Researcher: The target is a barstar (barnase inhibitor) domain-containing protein from Mesorhizobium.

Target sequence: MQHRLVRVDCSQINDTADLHDRFAQTFGFPAFYGRNWDAWIDCMSHLDEPGAGLSAIHVEEGGIVVIHLSEAEALKRRRPDLLAALCESAAFVNWRRIEAGAAAILSLSFAA

Starting minibinder sequence: SIEEKIKEKIREILKPKFIERMKKLPSKKNLEGVLKDVKEMLEELEDEEAKKEAEELIKILEEIIKSK

Predicted complex (target, then binder):
Amino acid sequence: MQHRLVRVDCSQINDTADLHDRFAQTFGFPAFYGRNWDAWIDCMSHLDEPGAGLSAIHVEEGGIVVIHLSEAEALKRRRPDLLAALCESAAFVNWRRIEAGAAAILSLSFAA
Amino acid sequence: SIEEKIKEKIREILKPKFIERMKKLPSKKNLEGVLKDVKEMLEELEDEEAKKEAEELIKILEEIIKSK
């Protein structure tokens, strides 16, 4: 099982727009990224499909992308709603994939 | 400039390969987010050719969303 670590520095996230910009830059989401959670879910659900053109970061089929969130404790204090939405969206990606007969693809790793 | 960055983004989204990818997206709400952004970009544009390109993209997005 391939594990791919992708680092996201939460210190640069102060609102919803920052979060989406940071993820789009880090994962290389396409120019038609809608900058909402549905768009995030679409893109993150296909990280094992390079041909879908929804990201520049990929894993092999059956692999896991580990999103390492640095400065996450400070983000939780500033914007607990954003951290909660991120966690819920990651869980939804995995749930929807499992319901469709695929494997989970995301894991979150938190650091202060 | 901000206007030049907007022009570049609109032209990138209008590329045929991106239009085809947008047609295949599972969530129309992703496209509704793009549509909202493009409408806001249109309000920032002064160049008439760029406005026409933004309006063309808006029509394409609306058609794709309607088909879902």

Modeller: All structures and binding effects here are computed predictions, not laboratory measurements.

Researcher: The first design gives the binder valine in place of Ile13, tyrosine in place of Asn30 and glutamate in place of Asp37. Is predicted binding increased, decreased or unchanged?

Modeller: Decreased, with no reliable pose. In the starting binder, Ile13 touches target Ala31, Asp37 forms a salt bridge with target Arg35, and Asn30 hydrogen-bonds to target Asp42 and the Gly34 backbone. Tyrosine may overfill that polar site, but any swap could be responsible.

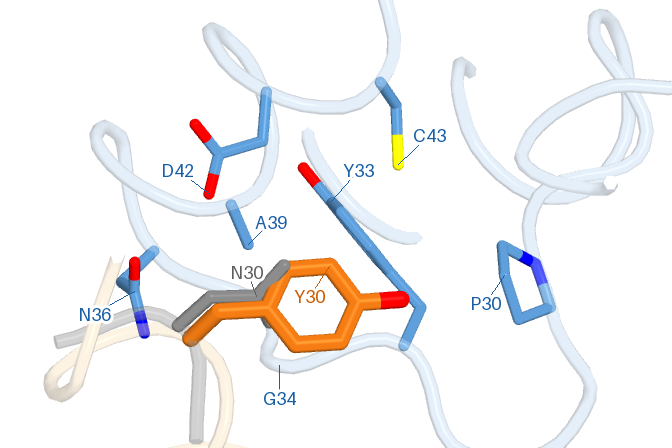
Tyrosine in place of Asn30 near target Gly34 and Asp42, with the old side chain gray, the new orange and target residues blue. In every panel, a dashed line is a polar contact in that particular model; some don't hold up in repeat predictions, and the text doesn't count them.

Researcher: Is a design with leucine in place of Phe18 predicted to bind more strongly?

Modeller: No, it appears comparable. Leucine keeps the contact with target Phe32 but loses Ala31, while binder Arg21 leaves target Gly53. A smaller hydrophobic side chain seems sufficient on this second helix. The starting design remains the current lead.

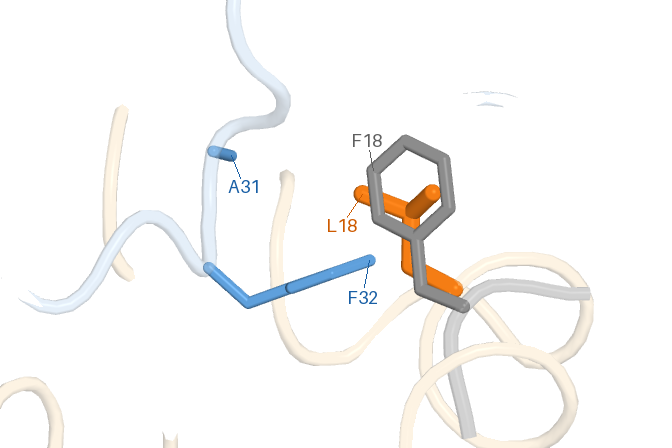
Leucine in place of Phe18, beside target Ala31 and Phe32.

Researcher: Do methionine in place of Pro26, histidine in place of Gly33 and isoleucine in place of Asp37 hurt predicted binding?

Modeller: Yes, they hurt it, and the pose becomes uncertain. In the current lead, the loop residue Pro26 rests against target Asp42, and Gly33 grazes target Gly34 and Asn36. Isoleucine cannot reproduce the salt bridge to target Arg35, though the effects are inseparable here.

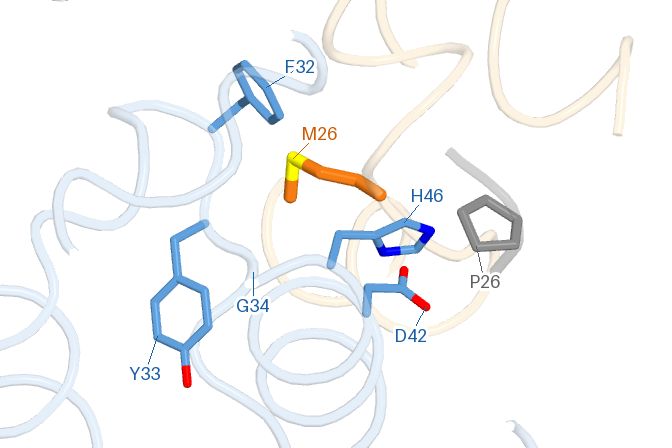
Methionine in place of Pro26, overlaid on the earlier design's pose near target Asp42 and His46.

Researcher: With histidine in place of Asn30 and lysines in place of Glu46 and Glu62, how does binding compare with the current lead?

Modeller: It is predicted to be much tighter, and this becomes the current lead. His30, on the third helix, keeps asparagine's hydrogen bonds, adds one to the target's Phe32 backbone and packs against Tyr33, Ala39 and Asp42. Binder Ile13 gains target Phe32, while Leu25 trades it for His46 and Ala52.

Histidine's ring can both pack and hydrogen-bond, making it the likeliest contributor. Neither lysine steadily touches the target, but this design cannot exclude their help.

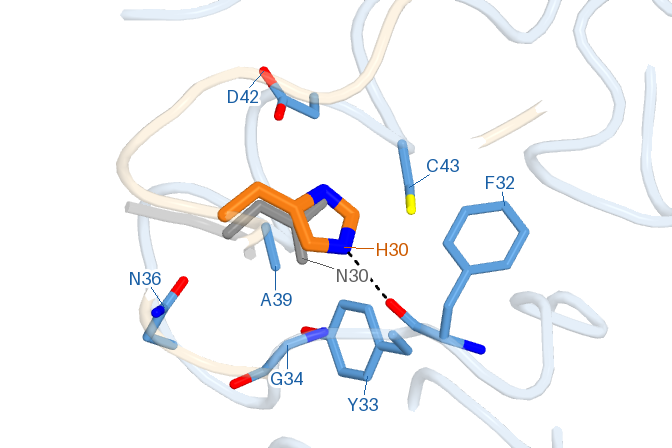
Histidine in place of Asn30, among target Phe32, Tyr33, Gly34 and Asp42.

Researcher: How would you classify the effect of tyrosine in place of Leu25 with serine in place of His30?

Modeller: Predicted binding is greatly decreased. Tyr25 keeps target Ala52 and Leu54 but loses His46. Ser30 retains only target Ala39, and is probably too short to reach histidine's hydrogen-bond partners.

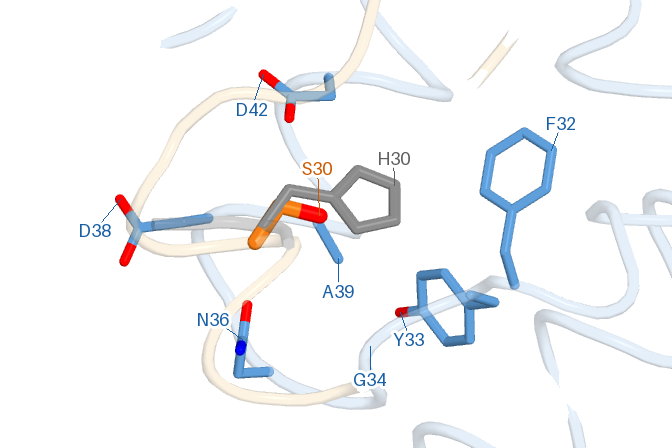
Serine in place of His30, near target Gly34, Ala39 and Asp42.

Researcher: Is glutamate in place of Lys9, again with serine in place of His30, predicted to strengthen binding?

Modeller: No, it appears far weaker, without a dependable pose. Lys9, on the first helix, only brushes target Ala31, so I suspect the loss of histidine more than the charge reversal.

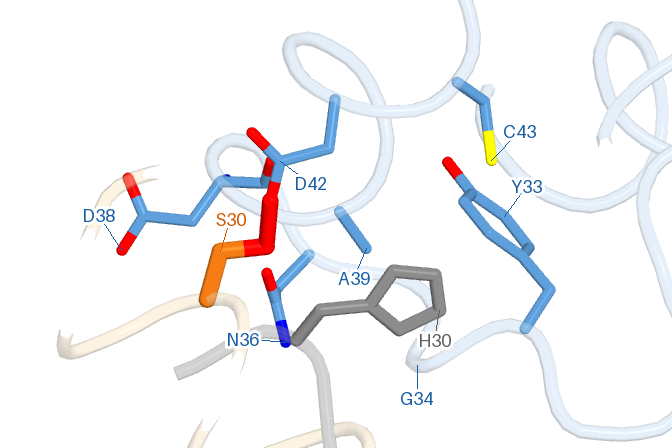
Serine in place of His30, with target Tyr33, Ala39 and Asp42.

Researcher: Do glutamate in place of Arg21, leucine in place of Val34 and glutamine in place of Lys39 hurt binding?

Modeller: Yes, severely in the prediction, which settles on no convincing pose. In the current lead, Arg21 lies against target Phe32 and Gly53, Val34 also meets Phe32, and Lys39 has no lasting contact. Reversed charge or extra bulk beside Phe32 could each explain it.

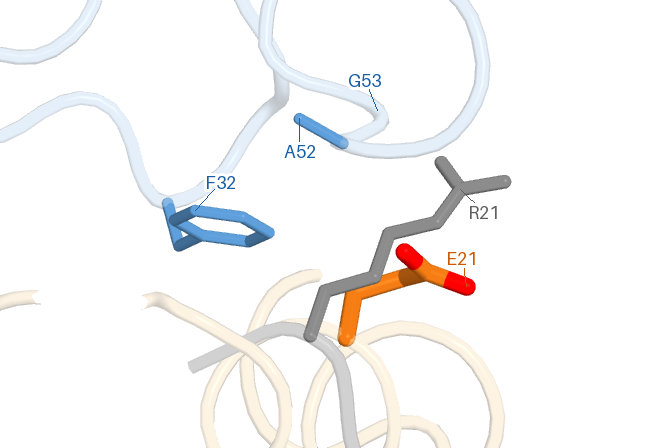
Glutamate in place of Arg21, near target Phe32, Ala52 and Gly53.

Researcher: How does histidine in place of Gly33, on its own, compare with the current lead?

Modeller: It is predicted to bind much more weakly, with no trustworthy pose. Binder Gly33 sits just against target Gly34 and Asn36. Its slight contact may reflect a close approach that leaves no room for a ring.

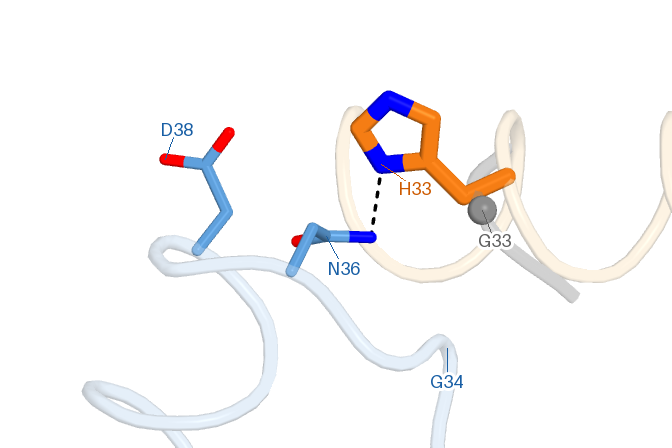
Histidine in place of Gly33, facing target Gly34, Asn36 and Asp38.

Researcher: Does phenylalanine in place of His30 increase, decrease or preserve predicted binding?

Modeller: It decreases it sharply, and the placement becomes unreliable. Phenylalanine keeps a ring but cannot make histidine's hydrogen bonds to target Asp42 and the Phe32 and Gly34 backbone. Packing alone seems insufficient.

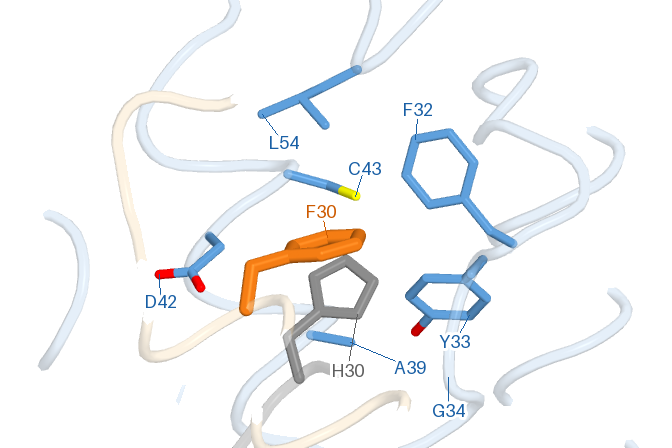
Phenylalanine in place of His30, among target Phe32, Gly34 and Asp42.

Researcher: Is glutamine in place of His30 predicted to bind more strongly?

Modeller: No, much more weakly, again without a clear pose. Glutamine can hydrogen-bond, but it is more flexible and lacks the ring that meets target Tyr33. The site apparently needs polar atoms held in a particular geometry.

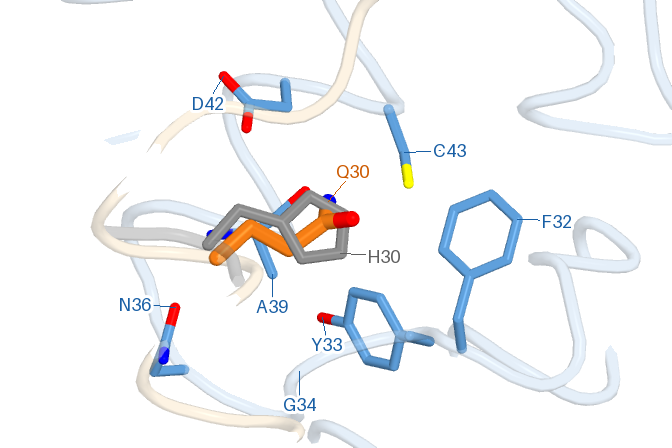
Glutamine in place of His30, near target Tyr33, Gly34 and Asp42.

Researcher: Do glutamate in place of Ile6 and lysine in place of Arg21 hurt predicted binding?

Modeller: No, they help, and both enter the current lead. Lys21 preserves arginine's packing on target Phe32 and Gly53 and adds a hydrogen bond to the Gly51 backbone, whose carbonyl would suit its amino group. Position 6 has no steady contact before or after. That points toward lysine, though neither swap appears alone.

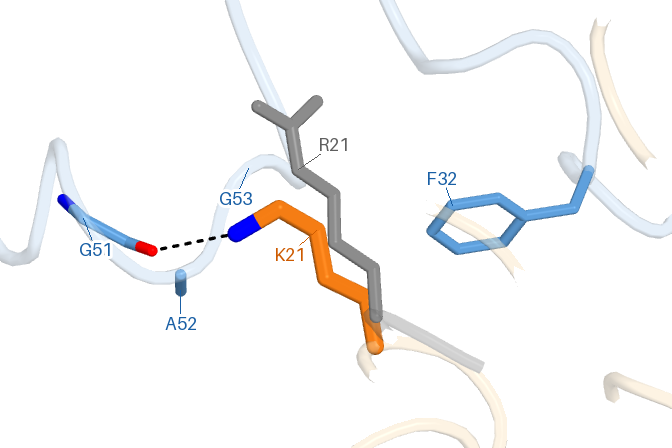
Lysine in place of Arg21, beside target Phe32, Gly51 and Gly53.

Researcher: Describe a design with alanine in place of Met22, serine in place of His30 and leucine in place of Glu53.

Modeller: It is expected to bind far more weakly than the current lead, and its pose is unresolved. Alanine shortens a side chain that covers target Phe32, while binder Glu53 has no regular contact to lose. Serine again removes the histidine, so Met22's own importance stays unclear.

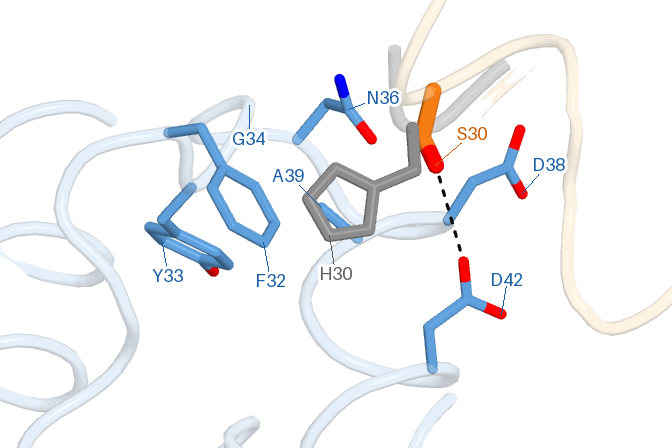
Serine in place of His30, with target Phe32, Gly34 and Asp42.

Researcher: Classify the effect of lysine in place of Glu44.

Modeller: Predicted binding is increased, so the swap joins the current lead. Neither residue at this third-helix position steadily touches the target, so contacts do not explain the gain. Longer-range attraction to the target's acidic residues is one possibility.

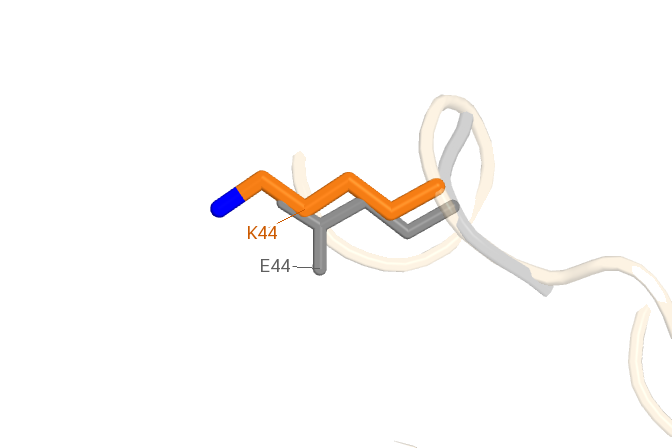
Lysine in place of Glu44, with no target residue close enough to draw.

Researcher: Is methionine in place of Val34 predicted to bind more strongly?

Modeller: No, it appears far weaker. Both side chains touch target Phe32, so the contacts offer no clear reason. Compact valine may simply fit the space better.

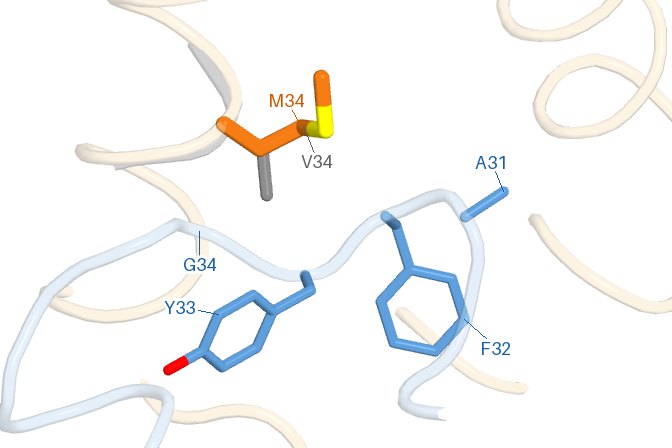
Methionine in place of Val34, near target Ala31, Phe32 and Tyr33.

Researcher: Do tyrosine in place of Leu25 and glycine in place of Pro26 hurt predicted binding?

Modeller: Yes, badly, despite new contacts. Tyr25 keeps target His46 and Leu54, reaches Ala52 and hydrogen-bonds to Glu49. Binder Lys21 gains a bond to the target's Ala52 backbone, and His30 packs against target Phe32. However, Pro26 rests on that Phe32 in the current lead, whereas glycine only skims target Asp42. Lost packing and a looser loop may outweigh the additions, or tyrosine itself may fit poorly.

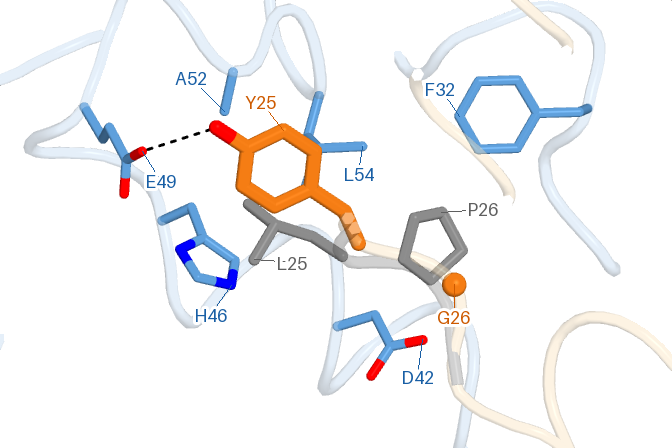
Tyrosine in place of Leu25 and glycine in place of Pro26, near target Phe32, His46 and Glu49.

Researcher: How do valine in place of Ile13 and tyrosine in place of Lys21 compare with the current lead?

Modeller: Modelled binding is much weaker, with no credible pose. Valine shortens the side chain meeting target Ala31 and Phe32, while tyrosine removes lysine's charge and probably its bond to the target's Gly51 backbone. Either could matter.

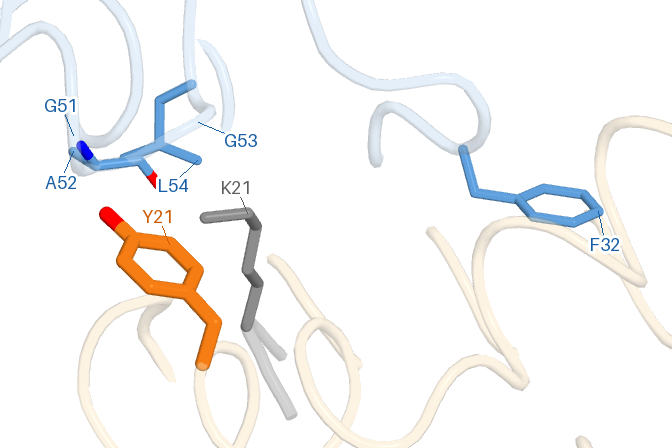
Tyrosine in place of Lys21, beside target Phe32, Gly51 and Gly53.

Researcher: Which design is best overall?

Modeller: The one carrying Glu6, Lys21, His30, Lys44, Lys46 and Lys62. It has a confidently modelled interface and is predicted to bind far better than the start.

Final sequence: SIEEKEKEKIREILKPKFIEKMKKLPSKKHLEGVLKDVKEMLEKLKDEEAKKEAEELIKILKEIIKSK

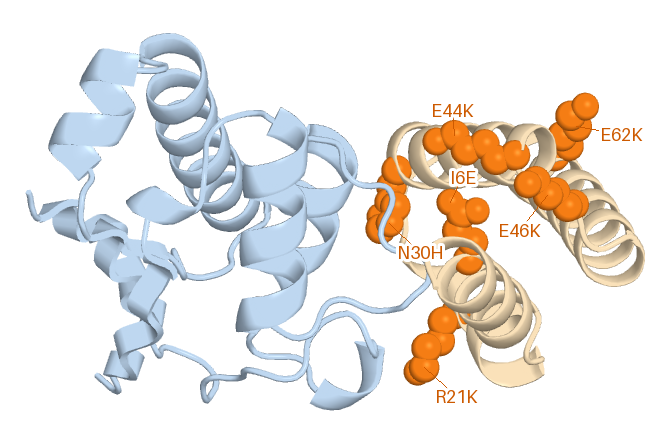
The final complex, with the target pale blue, the binder pale orange and side chains that differ from the start as orange spheres.

Researcher: What does this target want from a binder?

Modeller: The predictions favor hydrophobic cover for target Phe32, supplied by binder Ile13, Phe18, Met22, Pro26 and Val34, with leucine tolerated at 18. Binder Leu25 extends that cover to target His46 and Leu54.

Beside this patch, they favor histidine at binder position 30, bonding to target Asp42 and the backbone of Phe32 and Gly34. Binder Ser27 also bonds to Asp42, the Lys29 backbone to target Asn36, and Lys21 to the target's Gly51 backbone. Away from the interface, lysine is preferred over glutamate at binder position 44.

They argue against phenylalanine or glutamine at binder position 30, histidine at 33 and methionine at 34. Serine at 30 and tyrosine at 25 also fare poorly, though only alongside other swaps.